# Shaping a minibinder against an Aeromonas DUF4054 protein

The binder covers a mostly helical surface near the N-terminus of its target, a DUF4054 domain-containing protein from Aeromonas. Here a histidine and a phenylalanine lie among small residues, bordered by polar loops.

Target sequence: MDITPDIVGHFRASFFGQFGKEDTYPTEKVIFALQEASYETGGSRWGEYGSQTLKQRGMFYLAAHLLTQPTRADLKTTSFGQQYQKLRRRVGMGAIAC

The 88-residue binder meets this surface mainly with its first two helices.

Starting design: MLDAIRNARNAVRKERRMSREMRRNLRIALRDWIRAAREVYGDEELARRLEEILRAVRREDVDRAIELFEEFIRVAERKMRRGEVNLN

Here is the predicted structure of the unmutated complex.
């Protein structure tokens, strides 16, 4: 999916303490992380991007993990990755009613 | 959602000012959080409280925004303990 400025702004606001400042995490880097997370959460069981959907939440936590661990590191090494794993298990355990 | 709102509260408290970038990002997120409160969680009180925060952010009223964030978090945490909503 396309990563819009509004998505980036929402992401930064959701993680203000870590990713709120462009000086530390330039917008281009945030976009790349969100784009990668968007692809990883592309399966139909994640659903569509929307306010507080599994897709949005999964995408945001995975992007946050990637920004702290850019080498595709073990998800359990960050709290963001651990939250993403919890959501992924929900997606894998059962179908999301559409 | 509650963790994101706590992060926003912490950022406003720490800075004690709202930069143009912070205000833009807060306005974007608050619109989304208000929609979620109404449409996903079905809680009109939480939605109205978020609207008050948005108004304070638009006015650049830092002290009021902090107060409203704190009130929202307390109310949301209580509702979650009672099982009335799950924002996580």
């Amino acid at each position: 999916m396309d990563i819009t400025p509004d998505i980036v702004g929402h992401f930064r606001a959701s993680f203000f303490g870590q990713f709120g400042k462009e000086d530390t995490y330039p917008t281009e880097k945030v976009i790349f992380a969100l784009q990668e997370a968007s692809y990883e959460t592309g399966g139909s069981r994640w659903g569509e991007y929307g306010s507080q959907t599994l897709k949005q939440r999964g995408m945001f936590y995975l992007a946050a993990h990637l920004l702290t661990q850019p080498t595709r590191a073990d998800l359990k090494t960050t709290s963001f990755g651990q939250q993403y794993q919890k959501l992924r298990r929900r997606v894998g355990m059962g179908a999301i009613a559409c | 959602m509650l963790d994101a709102i706590r992060n926003a509260r912490n950022a406003v408290r720490k800075e004690r000012r709202m930069s143009r970038e912070m205000r833009r990002n807060l306005r974007i997120a608050l619109r989304d959080w208000i929609r979620a409160a109404r449409e996903v969680y079905g809680d009109e009180e939480l939605a109205r409280r978020l609207e008050e925060i948005l108004r304070a952010v638009r006015r650049e009223d830092v002290d009021r925004a902090i107060e409203l964030f704190e009130e929202f978090i307390r109310v949301a945490e209580r509702k979650m303990r009672r099982g009335e909503v799950n924002l996580n």

All structures and binding outcomes here are computed, not measured. Each round alters the current lead, the best design so far. Target residues are labelled as such; all others are the binder's.

## Both helices and the target's helical face

Problem 1. What happens with V12L in helix 1 and A29G in helix 2?

Solution. The pair is expected to help and is carried forward. Position 12 has no steady contact before or after. A29 rests on target H10, whereas glycine only grazes target H10 and A13. W33 gains packing on target A13, while A8 loosens from target F16. Removing a methyl group may let helix 2 settle closer, but neither replacement can be credited alone.

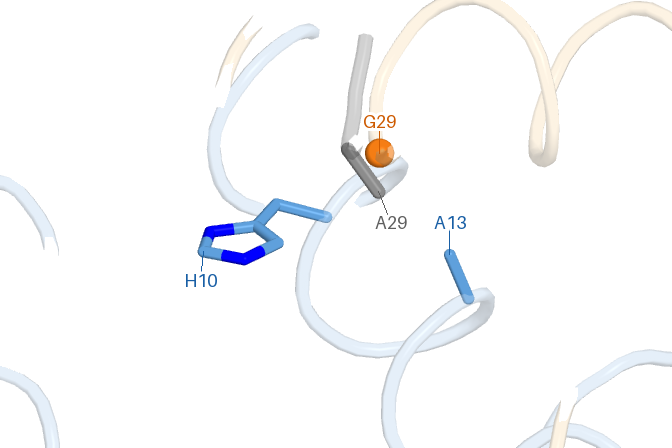
A29G beside target H10 and A13, with the old side chain gray, the new orange and target residues blue. The close-ups each come from a single predicted structure, whose polar contacts are dashed; the text goes by what most predictions agree on, which may be fewer bonds.

Problem 2. How does Y41L, in helix 2, fare?

Solution. Binding is predicted to weaken. Tyrosine lies against target Q52, while leucine makes no lasting contact, perhaps because it lacks the reach. Y41 stays.

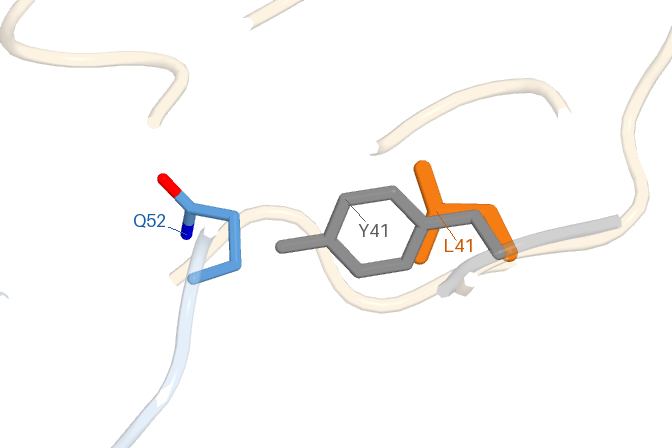
Y41L with target Q52.

Problem 3. What does A8I do in helix 1?

Solution. This design is predicted to bind more tightly and becomes the current lead. Alanine only brushes target A13 and F16; isoleucine packs against that phenylalanine, and L12 joins it. The larger hydrophobic side chain probably covers the ring better. N7 also shifts its hydrogen bonding from target S14 to target G17 and Q18.

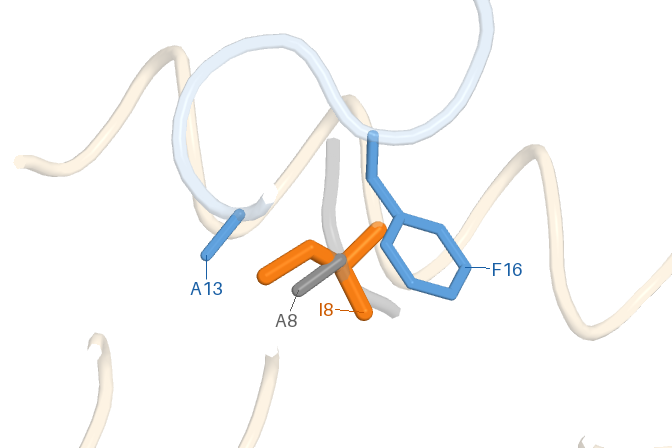
A8I with target A13 and F16.

Problem 4. What follows from G29Q in helix 2?

Solution. It is expected to hurt greatly. Glycine sits lightly over target H10 and A13, and glutamine yields no reliable model of the complex. Since alanine also fits here, the likely problem is too little room for a long side chain.

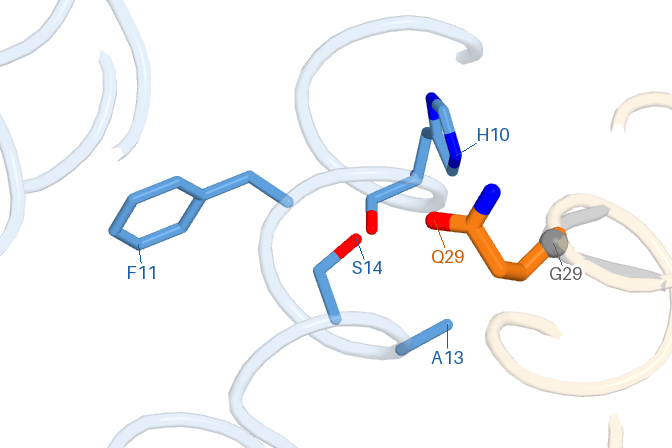
G29Q overlaid on the earlier pose, with target H10, F11, A13 and S14.

## Around target S14, S51 and Q52

Problem 5. How does A36E in helix 2 affect binding?

Solution. The prediction is much weaker binding. Alanine skims target S51 and Q52. Glutamate packs against the latter, but M1 loses both its packing and its backbone hydrogen bond there. The longer, charged side chain may displace the binder's N-terminus.

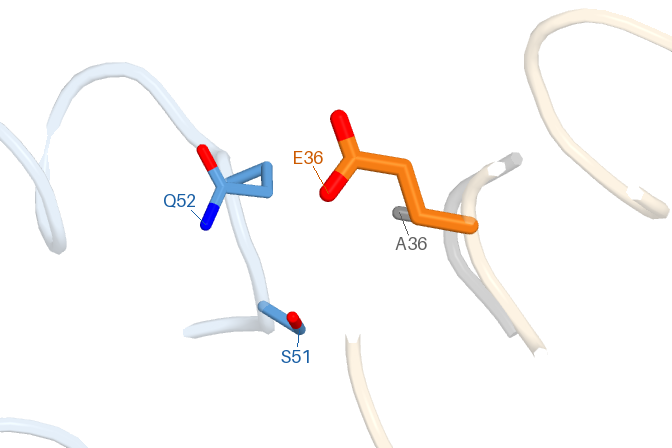
A36E with target S51 and Q52.

Problem 6. What about A4H, early in helix 1?

Solution. Predicted binding is essentially unchanged, so the current lead stands. Histidine keeps alanine's packing on target S14, hydrogen-bonds to its backbone and reaches target F15 and Y61. However, M1, N7 and W33 lose hydrogen bonds, which may cancel the gains.

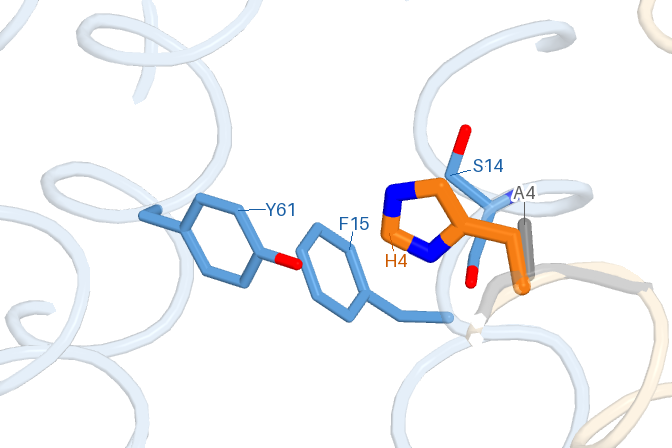
A4H with target S14, F15 and Y61.

## The middle of helix 2

Problem 7. What is the effect of W33Y?

Solution. It is expected to hurt badly. Tryptophan hydrogen-bonds to target H10 and packs against target H10 and A13; the tyrosine variant cannot be placed with confidence. Tyrosine is also aromatic and can donate a hydrogen bond, so the indole's particular geometry probably matters.

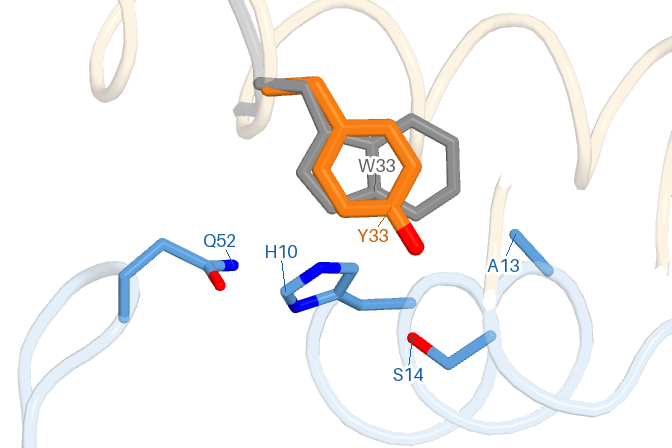
W33Y overlaid on the earlier pose, with target H10, A13, S14 and Q52.

Problem 8. And W33H?

Solution. Far weaker binding is predicted, with no dependable arrangement of the complex. Histidine offers a ring NH, but may be too small to bond to target H10 while covering target A13.

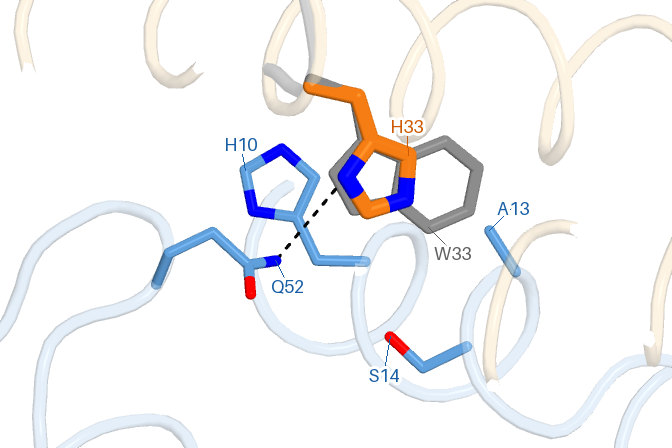
W33H with target H10, A13, S14 and Q52.

Problem 9. How does I28H fare?

Solution. The variant is predicted to bind much more weakly. Isoleucine spans target D6, G9 and H10. Histidine gains a hydrogen bond to target D6 but leaves target H10, and M1 and N7 lose hydrogen bonds. A polar contact seems a poor substitute for the nonpolar fit.

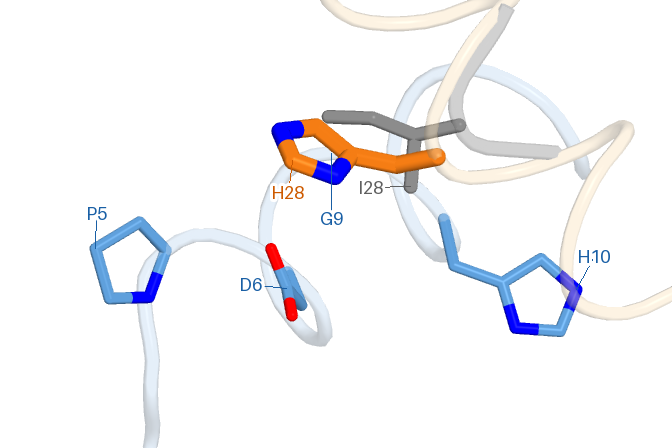
I28H with target P5, D6, G9 and H10.

## Across the two-helix face

Problem 10. What happens with I8P in helix 1 and V40D in helix 2?

Solution. Together they are expected to hurt severely. In the current lead, I8 covers target F16 and V40 grazes target S51; the variant has no trustworthy placement. Proline can disrupt a helix and aspartate is costly to bury, so either could be responsible.

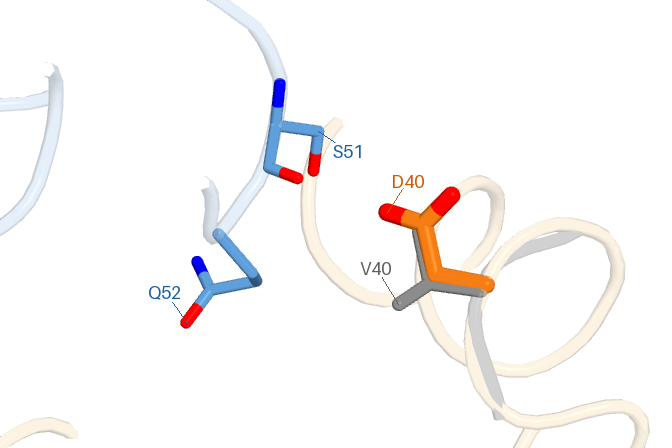
V40D overlaid on the earlier pose, with target S51 and Q52.

Problem 11. What do I28Y and A36I do to helix 2?

Solution. Predicted binding falls sharply, and no convincing complex emerges. Both add bulk, one over target D6, G9 and H10, the other beside target S51 and Q52. Crowding is plausible, though the effects cannot be separated.

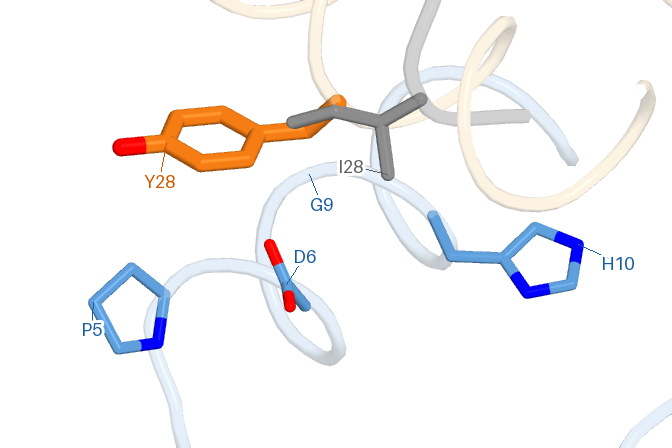
I28Y with target P5, D6, G9 and H10.

Problem 12. How about I8A in helix 1 with R20E in helix 2?

Solution. The combination is expected to hurt. Alanine retains only a glancing contact with target F16, and L12 loses its packing there. Position 20 has no steady contact either way. This mirrors round 3 and points to the missing isoleucine, although the charge reversal may contribute.

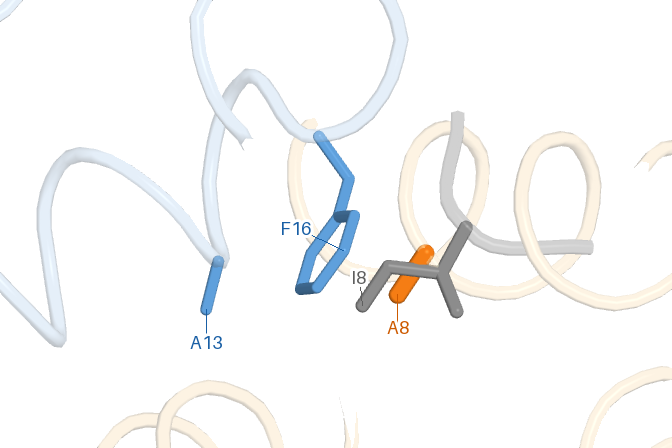
I8A with target A13 and F16.

Problem 13. What does W33L do in helix 2?

Solution. Binding is predicted to be far weaker, and the binder's position becomes uncertain. Leucine is hydrophobic but has neither a broad ring nor a side-chain donor for target H10. Alongside tyrosine and histidine, it suggests that this site needs tryptophan's combination of size, shape and hydrogen bonding.

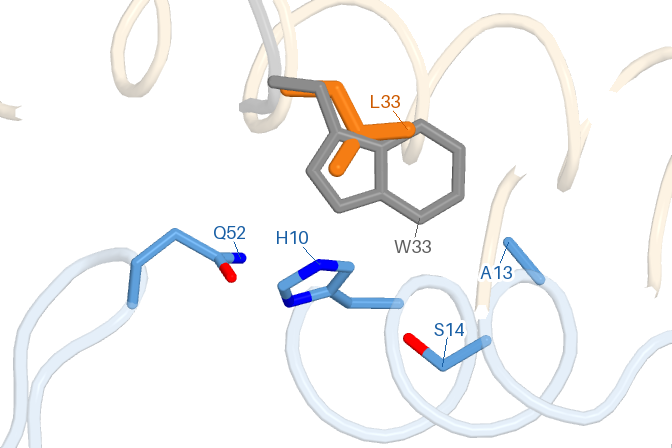
W33L overlaid on the earlier pose, with target H10, A13, S14 and Q52.

## Along helix 1

Problem 14. What follows from A4Q?

Solution. It is expected to hurt greatly. Glutamine keeps the packing on target S14 and adds a hydrogen bond to target Q52, while N7 trades target G17 and Q18 for target S14. These contacts do not explain the drop, nor does size alone, since histidine is tolerated.

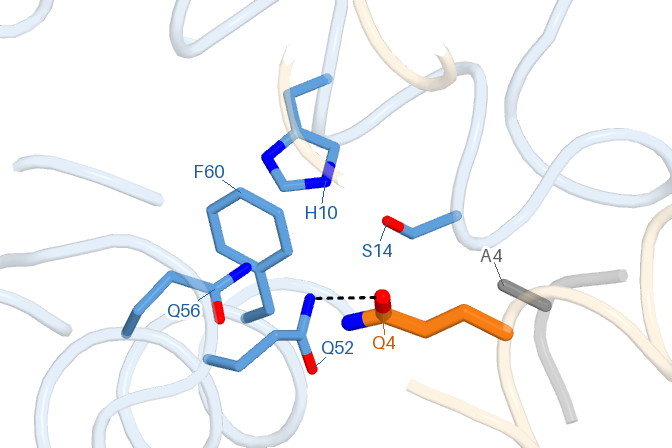
A4Q with target H10, S14, Q52, Q56 and F60.

Problem 15. What follows from A11G?

Solution. Tighter binding is predicted, making this the current lead. Alanine presses on target F16, whereas glycine hardly meets it, and N7 returns to the backbone of target S14. The ring may gain room to settle among larger neighbours, but the contacts leave the cause open.

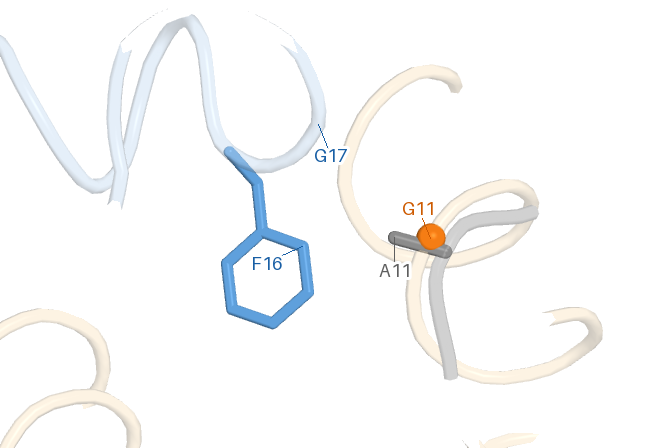
A11G with target F16 and G17.

## Helix 2 and the C-terminal tail

Problem 16. How do V40F in helix 2 and N88H in the tail fare?

Solution. The pair is predicted to bind much more weakly. Phenylalanine loses valine's faint contact with target S51. N88 brushes target R57 and R90, while H88 makes a backbone hydrogen bond to target R57. M1 loses its bond to target Q52. Neither replacement can be singled out.

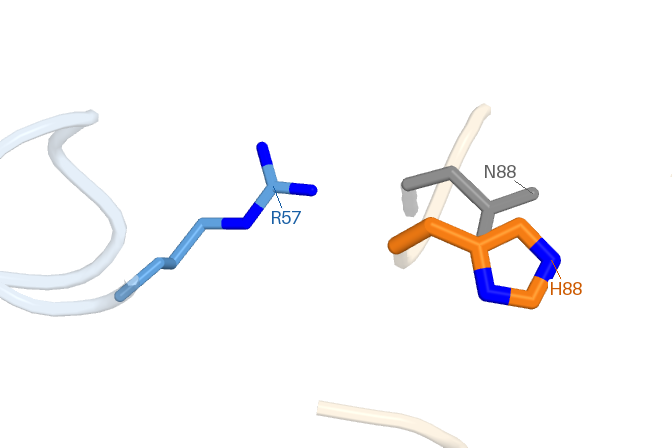
N88H with target R57.

Problem 17. What is the effect of R24D in helix 2?

Solution. It is expected to hurt badly, leaving no reliable complex. R24 has no steady target contact, so lost contacts offer no explanation. One possibility is that the new negative charge repels nearby acidic residues such as target D6.

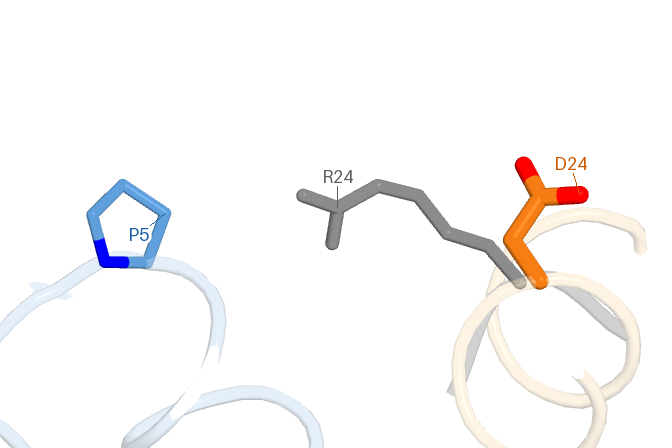
R24D overlaid on the earlier pose, with target P5.

Problem 18. What happens with I28R and Y41R, both in helix 2?

Solution. Much weaker binding is predicted, with no credible docking. Long, charged side chains replace those packing against target D6, G9, H10 and Q52. Rounds 2 and 9 show that both positions are sensitive, so either replacement may contribute.

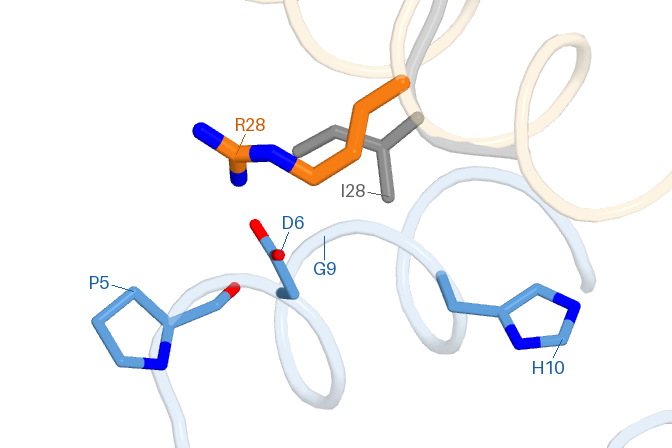
I28R overlaid on the earlier pose, with target P5, D6, G9 and H10.

## The whole interface

The best design comes from round 15 and carries A8I, A11G, V12L and A29G. Its interface is modelled with confidence, and it is predicted to bind much more tightly than the starting design.

Final design: MLDAIRNIRNGLRKERRMSREMRRNLRIGLRDWIRAAREVYGDEELARRLEEILRAVRREDVDRAIELFEEFIRVAERKMRRGEVNLN

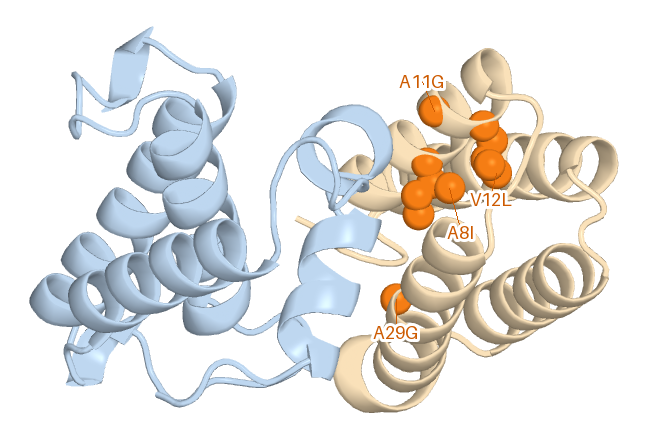
The final complex, with the target pale blue, the binder pale orange and side chains that differ from the start as orange spheres.

Around target F16, the predictions favor a hydrophobic cradle of I8, L12, M22 and L26, with glycine at position 11. Around target H10, they favor tryptophan at 33, nonpolar isoleucine at 28 and a very small residue at 29. Near target Q52, they prefer alanine to glutamate at 36 and tyrosine to leucine at 41. Modelled polar contacts, untested by replacement, complete the interface: M1 with target Q52, N7 with target S14, D32 with target S51, and a salt bridge from E15 to target K21.

The predictions argue against replacing W33 or I28, placing long side chains at 29 or 36, and introducing glutamine at 4 or aspartate at 24. Overall they favor a close fit, with large side chains where there is space and small ones where the helices meet, over new hydrogen bonds that come at the cost of existing contacts.